The target is a type II toxin-antitoxin system VapC family toxin from the PVC group.

Target sequence: MILIDSTKYITWMRQGRNPVALLVPSLTTGELLTCGIVRIEVLRGVIKPKAKAELTRFFDIIPEIPLTSVLLREAAELAWTLDRQGQVLPLSDLIIATCAKRAGATVITEDLHFRQIPGLKLRADL

Starting nanobody, numbered sequentially rather than by an antibody scheme: QVQLAESGGGLVQPGGSLRLSCSASGGIGIVIAMGWYRQAPGKQRELVASILIFMPDYTNYADSVKGRFTISRDNVEKRVYLEMNNLKPEDTAVYYCNAWYRIGQYWGQGTQVTVSS

Predicted structure:
């Protein structure tokens, strides 16, 4: 199972690559997950309406890890613990990481903040 | 209970063509993808082609079949087709329909494709 962080989507789009085409193999083999934070961060940055519509349809079919009260409590505990260690991370990274840990998923990302989260599986590329 | 009905296999000469069909019925929820895997004797099951049901312009092919095989979706039903052209002896295998629902995947019983050399 893999969860693609917003930074990979953004990097691919800036390189002129199509994230949907790149992720089809992972989705068709049942390996791809997402969460609502990634959906929001990716879609808010898409300027072209046709591209936004296509990405919206794509996010609608990816299995999504729900942002439940229990998950958010776990993210708050993670944030509190890391803050006491001097590691203040973005809220989005904490939620994405908590989603990935609950699903046993590897986070695909270029964001170095994730390296500070204990027990999180990380990879730079597909 | 999801049921996958496959058809279209058979015996064909090298360079020939076949069309496989698969339909899904009986499931609850959204079908994300459908496609075909194949397994030759003594080999592992491998992806042949897959298509996103709600975004059918997006397909995935094994390198060994690119340019020869085409997957498509019926506009009205949960049915997919695999057009297999320029068939080679190495395409000989049991071809399994596969459907990926949000909660899991399902397999057909398989159909034999034999390309005689």
């Amino acid at each position: 199972m893999i969860l693609i962080d917003s930074t990979k989507y953004i990097t691919w789009m800036r390189q002129g690559r199509n994230p949907v085409a790149l992720l089809v193999p992972s989705l068709t083999t049942g390996e791809l997950l997402t969460c609502g934070i990634v959906r929001i961060e990716v879609l808010r940055g898409v300027i072209k309406p046709k591209a936004k519509a296509e990405l919206t349809r794509f996010f609608d079919i990816i299995p999504e890890i729900p942002l439940t009260s229990v998950l958010l409590r776990e993210a708050a505990e993670l944030a509190w613990t890391l803050d006491r260690q001097g590691q203040v991370l973005p809220l989005s990274d904490l939620i994405i990481a908590t989603c990935a840990k609950r699903a046993g998923a590897t986070v695909i990302t270029e964001d170095l903040h994730f390296r500070q989260i204990p027990g999180l599986k990380l990879r730079a590329d597909l | 209970q999801v049921q996958l009905a496959e058809s279209g296999g058979g015996l064909v000469q090298p360079g020939g063509s076949l069309r496989l069909s698969c339909s899904a019925s009986g499931g609850i929820g959204i079908v994300i993808a459908m496609g075909w895997y194949r397994q030759a004797p003594g080999k592992q099951r491998e992806l042949v082609a897959s298509i996103l049901i709600f975004m059918p312009d997006y397909t995935n092919y094994a390198d060994s079949v690119k340019g020869r095989f085409t997957i498509s979706r019926d506009n009205v039903e949960k049915r997919v087709y695999l057009e297999m052209n320029n068939l080679k002896p190495e395409d000989t295998a049991v071809y399994y329909c596969n459907a990926w629902y949000r909660i899991g995947q399902y397999w057909g019983q398989g159909t034999q494709v034999t390309v005689s050399s």

All structures and binding outcomes here are computed predictions, and none has been measured.

What happens when the starting design receives L52K+M55D+T59M in CDR2?

Prediction: The modelled interface deteriorates sharply. Binder Leu52 originally rests against target Leu27 and Thr28, binder Met55 against target Glu54, Arg57 and Phe58, and binder Thr59 grazes target Val24. The candidate cannot be placed reliably. New charges may suit this largely nonpolar surface poorly, but no single edit can be blamed.

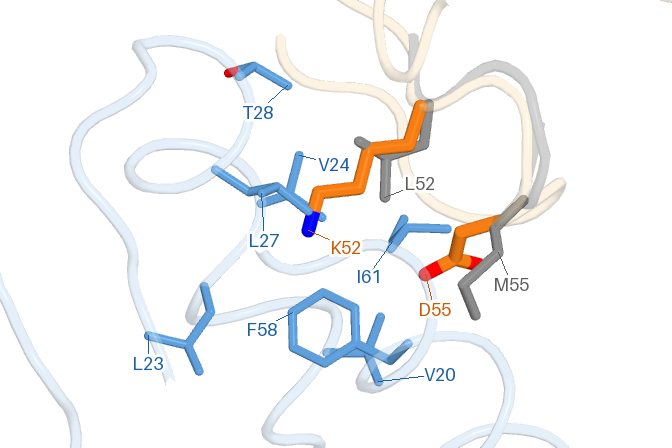
M55D and L52K overlaid on the earlier pose near target Leu27, Thr28 and Phe58, with old side chains gray, new ones orange and target residues blue. The close-ups each come from a single predicted structure, whose polar contacts are dashed; a bond that most other predictions lack is treated as absent in the text.

How does R102G in CDR3 compare with the starting design?

Prediction: The modelled interface improves, and this candidate becomes the current lead. Binder Arg102 hydrogen-bonds to the backbone of target Asp60, whereas glycine only brushes target Pro63. The contacts alone do not explain the gain; perhaps the loop benefits from less bulk or more freedom.

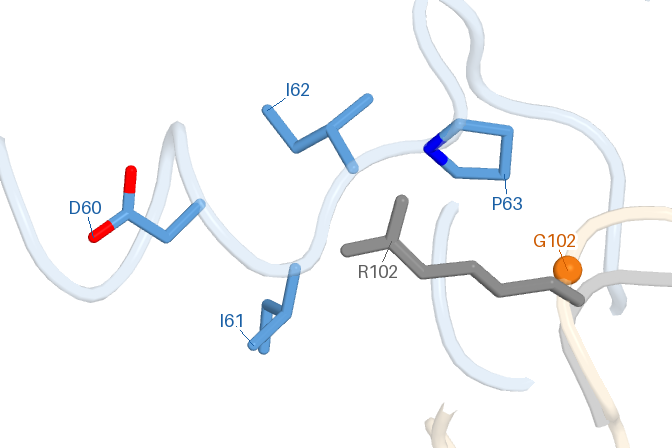
R102G beside target Asp60, Ile61, Ile62 and Pro63.

What does F54I in CDR2 do to the current lead?

Prediction: The modelled interface is essentially unchanged, so the edit is not kept. Binder Phe54 makes a backbone hydrogen bond to target Arg57, while isoleucine lies against target Ile61. One interaction may offset the other.

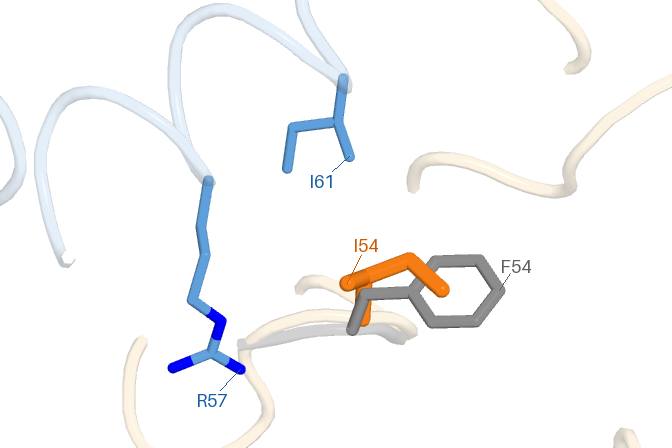
F54I with target Arg57 and Ile61.

What follows from Y58R in CDR2?

Prediction: The modelled interface deteriorates greatly. Binder Tyr58 hydrogen-bonds to target Asn18 and Glu54 and lies against target Val20, Ala21 and Val24. With arginine, no dependable pose emerges. Although it could in principle pair with the glutamate, it probably cannot replace a ring on that nonpolar patch.

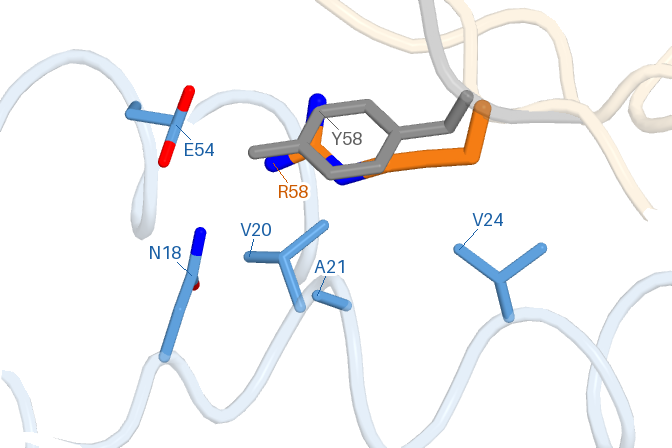
Y58R overlaid on the earlier pose among target Asn18, Val20, Val24 and Glu54.

How does Y58T fare at the same position?

Prediction: Again the modelled interface deteriorates severely, and the binder's placement is uncertain. Threonine retains a hydroxyl but is probably too short to cover the target's valines and reach its Glu54 as tyrosine does.

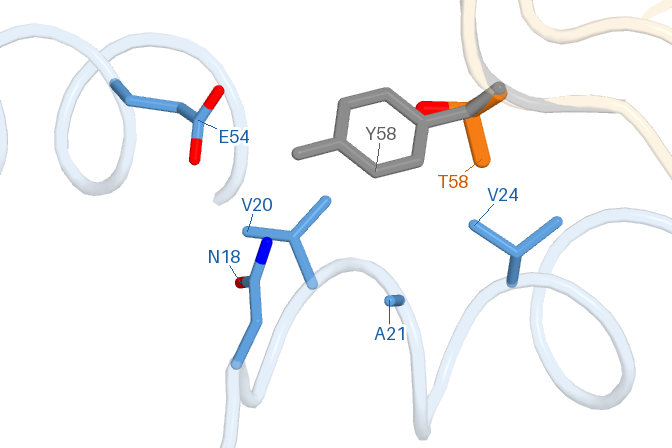
Y58T overlaid on the earlier pose near target Val20, Ala21, Val24 and Glu54.

What is the effect of I30L in CDR1?

Prediction: The modelled interface holds about level, and the current lead stays. Binder Ile30 has no consistent target contact, while leucine reaches target Ile61. An added nonpolar contact does not necessarily bring a gain.

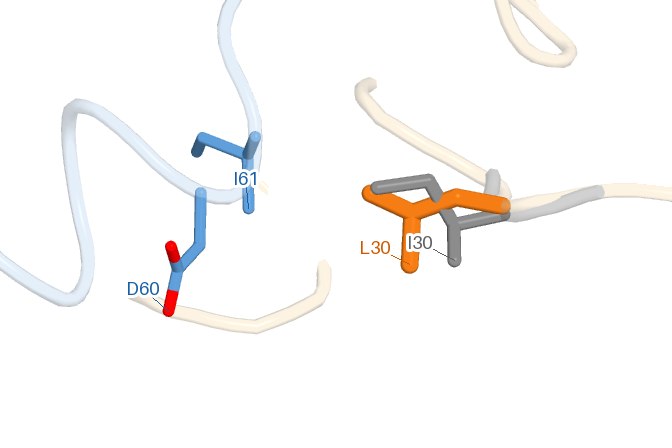
I30L near target Asp60 and Ile61.

What comes of combining L52V+Y58S+T59I in CDR2?

Prediction: A large deterioration of the modelled interface follows. In the current lead, binder Leu52 meets target Leu27 and Thr28, binder Tyr58 spans target Val20 and Glu54, and binder Thr59 skims target Val24. The candidate has no trustworthy pose. Losing the tyrosine could be enough, given the earlier substitutions, though these edits are not separated.

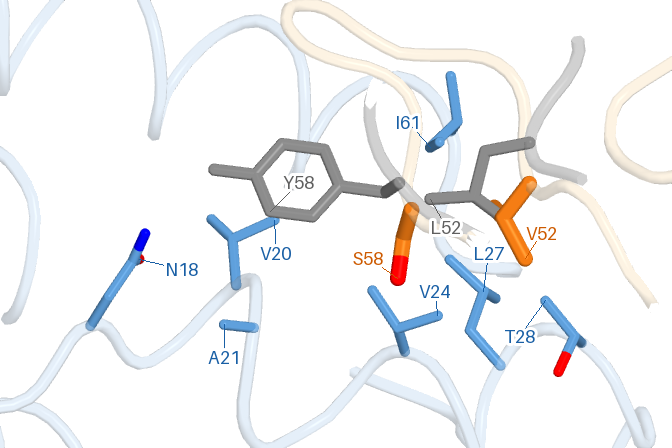
Y58S and L52V overlaid on the earlier pose near target Val20, Val24, Leu27 and Thr28.

How does the current lead respond to S50V+M55T+G102L, spanning CDR2 and CDR3?

Prediction: Its modelled interface deteriorates steeply, with no reliable placement. Valine removes the hydroxyl of binder Ser50, which hydrogen-bonds to target Thr28. Threonine shortens binder Met55, which lies along target Glu54, Arg57, Phe58 and Ile61, and leucine restores bulk near target Pro63. Any of these could contribute.

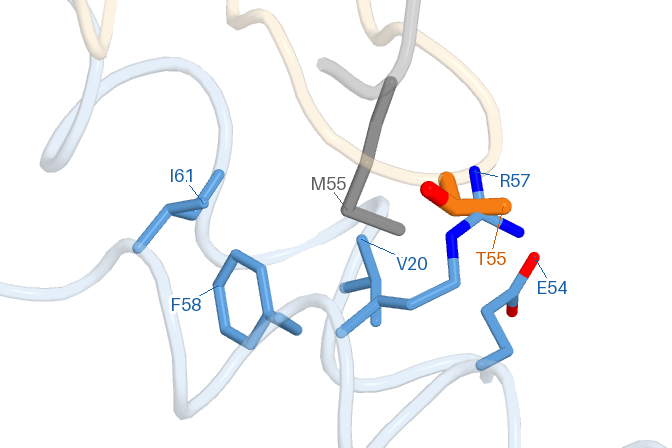
M55T overlaid on the earlier pose beside target Glu54, Arg57, Phe58 and Ile61.

What happens with W100G in CDR3?

Prediction: The modelled interface improves, making R102G+W100G the current lead. Binder Trp100 hydrogen-bonds to the backbone of target Thr28 and leans on target Thr29 and Gly30. Glycine instead bonds to that Thr28 backbone to backbone. Binder Tyr37 gains a hydrogen bond to target Thr28 as binder Ser50 loses its own, binder Ala33 reaches target Leu27, and binder Ile32 trades target Pro63 for Ile61. Removing the large ring plausibly lets the surfaces settle together differently.

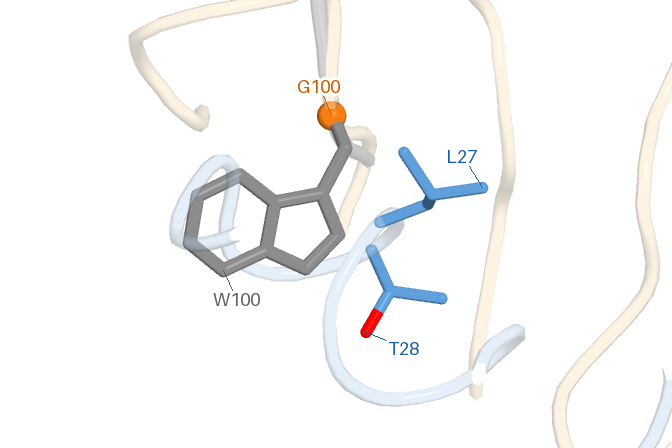
W100G near target Leu27 and Thr28, with the old binder overlaid on the new pose.

What does F54K in CDR2 bring?

Prediction: The modelled interface deteriorates, so the edit is set aside. Lysine keeps the backbone hydrogen bond to target Arg57, and binder Asn98 and Gly104 gain hydrogen bonds to target Thr28 and Gly30, respectively. These contacts do not account for the decline.

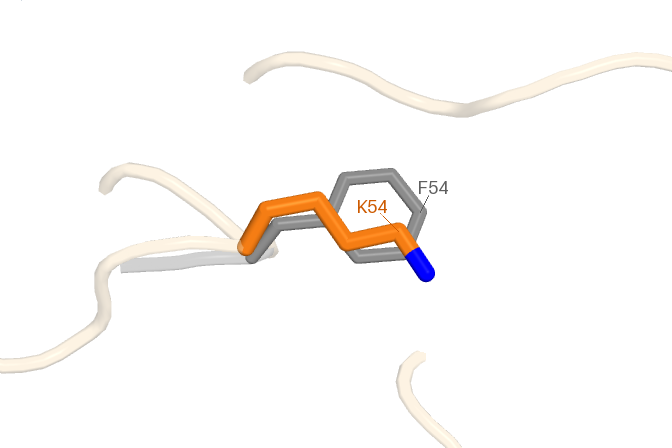
F54K, with no target residue close enough to be drawn.

How does M34T in CDR1 turn out?

Prediction: The modelled interface deteriorates markedly. Binder Met34 makes only glancing contact with target Thr28, yet the threonine candidate finds no convincing pose. This position usually faces a nanobody's core, so the edit may disturb support for the loop.

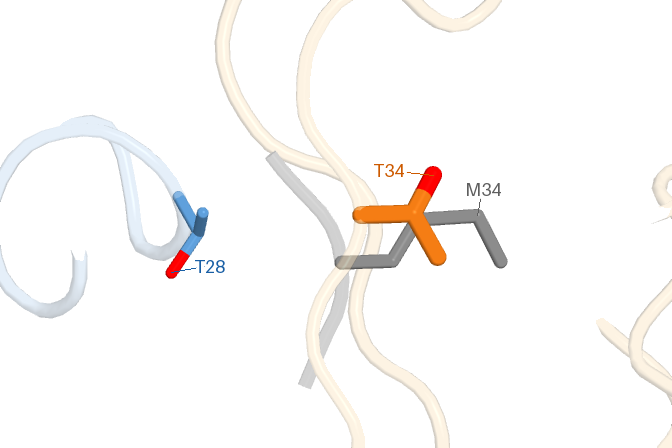
M34T near target Thr28.

What results from A33N+G102A+I103F, across CDR1 and CDR3?

Prediction: The modelled interface deteriorates heavily, and the pose shifts. Binder Ala33 touches target Leu27 and Thr28, but asparagine keeps only the latter. Binder Ala102 sits more fully against target Pro63 than glycine does. Binder Ile103 nestles among target Met1, Leu33 and Pro63, whereas phenylalanine has no lasting contact. The framework also loses the contacts of its Tyr37 and Leu47 with target Thr28 and Pro25. A poorly fitting ring is one possible cause among the three edits.

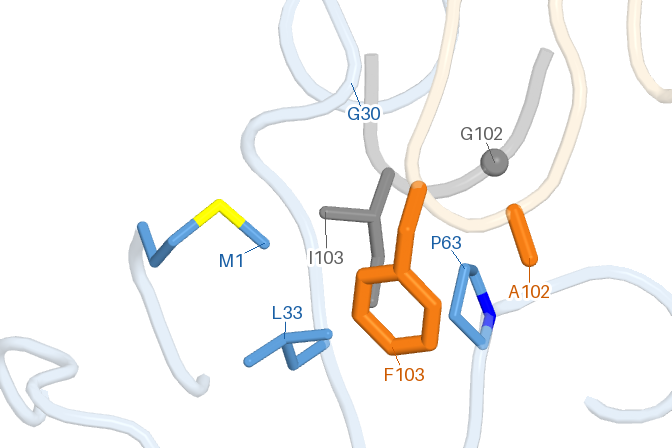
I103F and G102A with target Met1, Gly30, Leu33 and Pro63.

What results from F54K+D57G+Q105S, across CDR2 and CDR3?

Prediction: The modelled interface improves greatly, and all three edits join the current lead. Binder Lys54 lies against target Ile61, replacing the backbone hydrogen bond to target Arg57. Binder position 57 has no stable contact before or after, and binder Ser105 rests on target Thr29 as glutamine does. Binder Met55 gains target Ile61 and binder Gly104 bonds to the backbone of target Gly30, while binder Leu52 loses target Leu27 and Phe58. F54K alone is unfavorable despite forming that same backbone bond, so the gain seems to need one or both of the other edits, perhaps through altered loop shape.

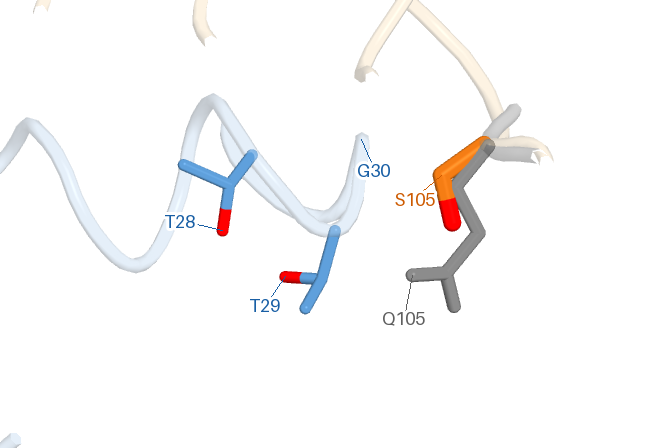
Q105S beside target Thr28, Thr29 and Gly30.

What is the effect of G100D in CDR3?

Prediction: The modelled interface deteriorates sharply. The backbone bond from binder Gly100 to target Thr28 gives way to faint contacts with target Leu27, Thr28 and Gly30. The pose moves, and binder Ala33, Tyr37 and Leu47 lose their respective contacts with target Leu27, Thr28 and Pro25. A carboxylate probably fits poorly in this close, uncharged spot.

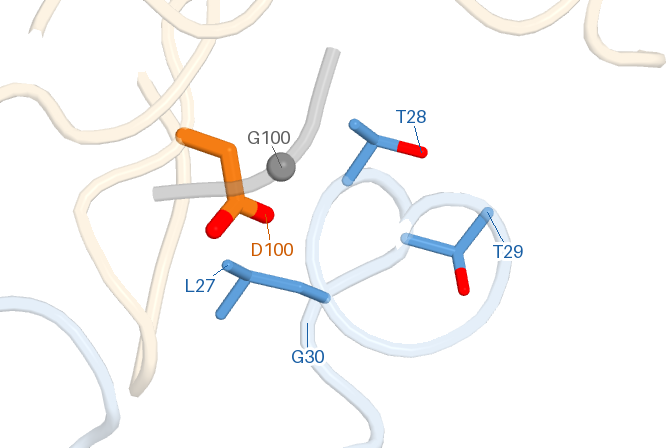
G100D with target Leu27, Thr28, Thr29 and Gly30.

How does G100L compare with the current lead?

Prediction: Here the modelled interface deteriorates, though less than with aspartate. Leucine presses on target Thr28 and Gly30 in place of the backbone bond. Binder Ile32, Ser50 and Leu52 regain earlier contacts, but binder Ala33, Tyr37 and Leu47 lose the same ones as with aspartate. This resembles the tryptophan arrangement, suggesting that bulk here holds the framework away.

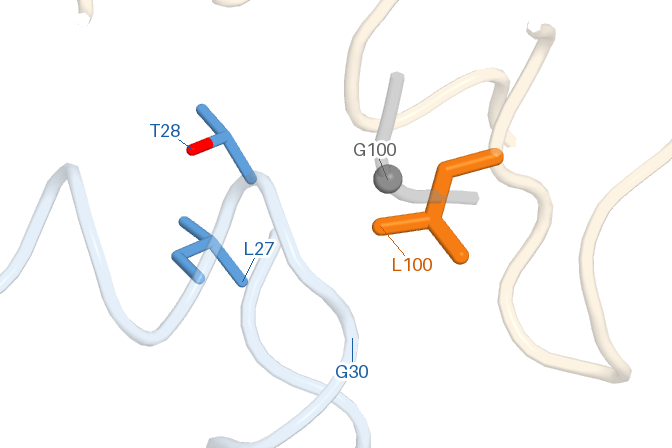
G100L with target Leu27, Thr28 and Gly30.

The best design overall carries F54K+D57G+W100G+R102G+Q105S. Its interface is confidently modelled and much improved over the start.

Final sequence: QVQLAESGGGLVQPGGSLRLSCSASGGIGIVIAMGWYRQAPGKQRELVASILIKMPGYTNYADSVKGRFTISRDNVEKRVYLEMNNLKPEDTAVYYCNAGYGIGSYWGQGTQVTVSS

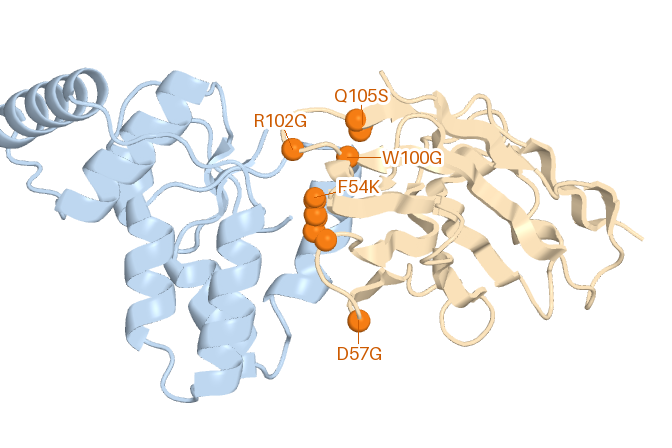
The final complex, with the target pale blue, the binder pale orange and side chains that differ from the start as orange spheres.

The predictions favor a binder whose backbone comes close to target Thr28 and Gly30. Binder Gly100 and Gly104 supply those hydrogen bonds, supported by binder Tyr37 and Asn98 at target Thr28. Glycine is preferred to tryptophan, leucine or aspartate at binder position 100, and to arginine at 102.

Around this center, the favored contacts are mostly nonpolar: binder Ile32 and Ala33 on target Leu27, binder Leu47 on target Pro25, binder Leu52 and Met55 around target Ile61, and binder Ile103 among target Met1, Leu33 and Pro63. Most of these are untested singly. Better supported is binder Tyr58, whose ring and hydroxyl suit target Val20 and Glu54. The predictions argue against replacing that tyrosine with arginine or a small polar residue, adding bulk or charge at binder position 100, or changing binder Met34 to threonine, and they support F54K only in the company of D57G+Q105S.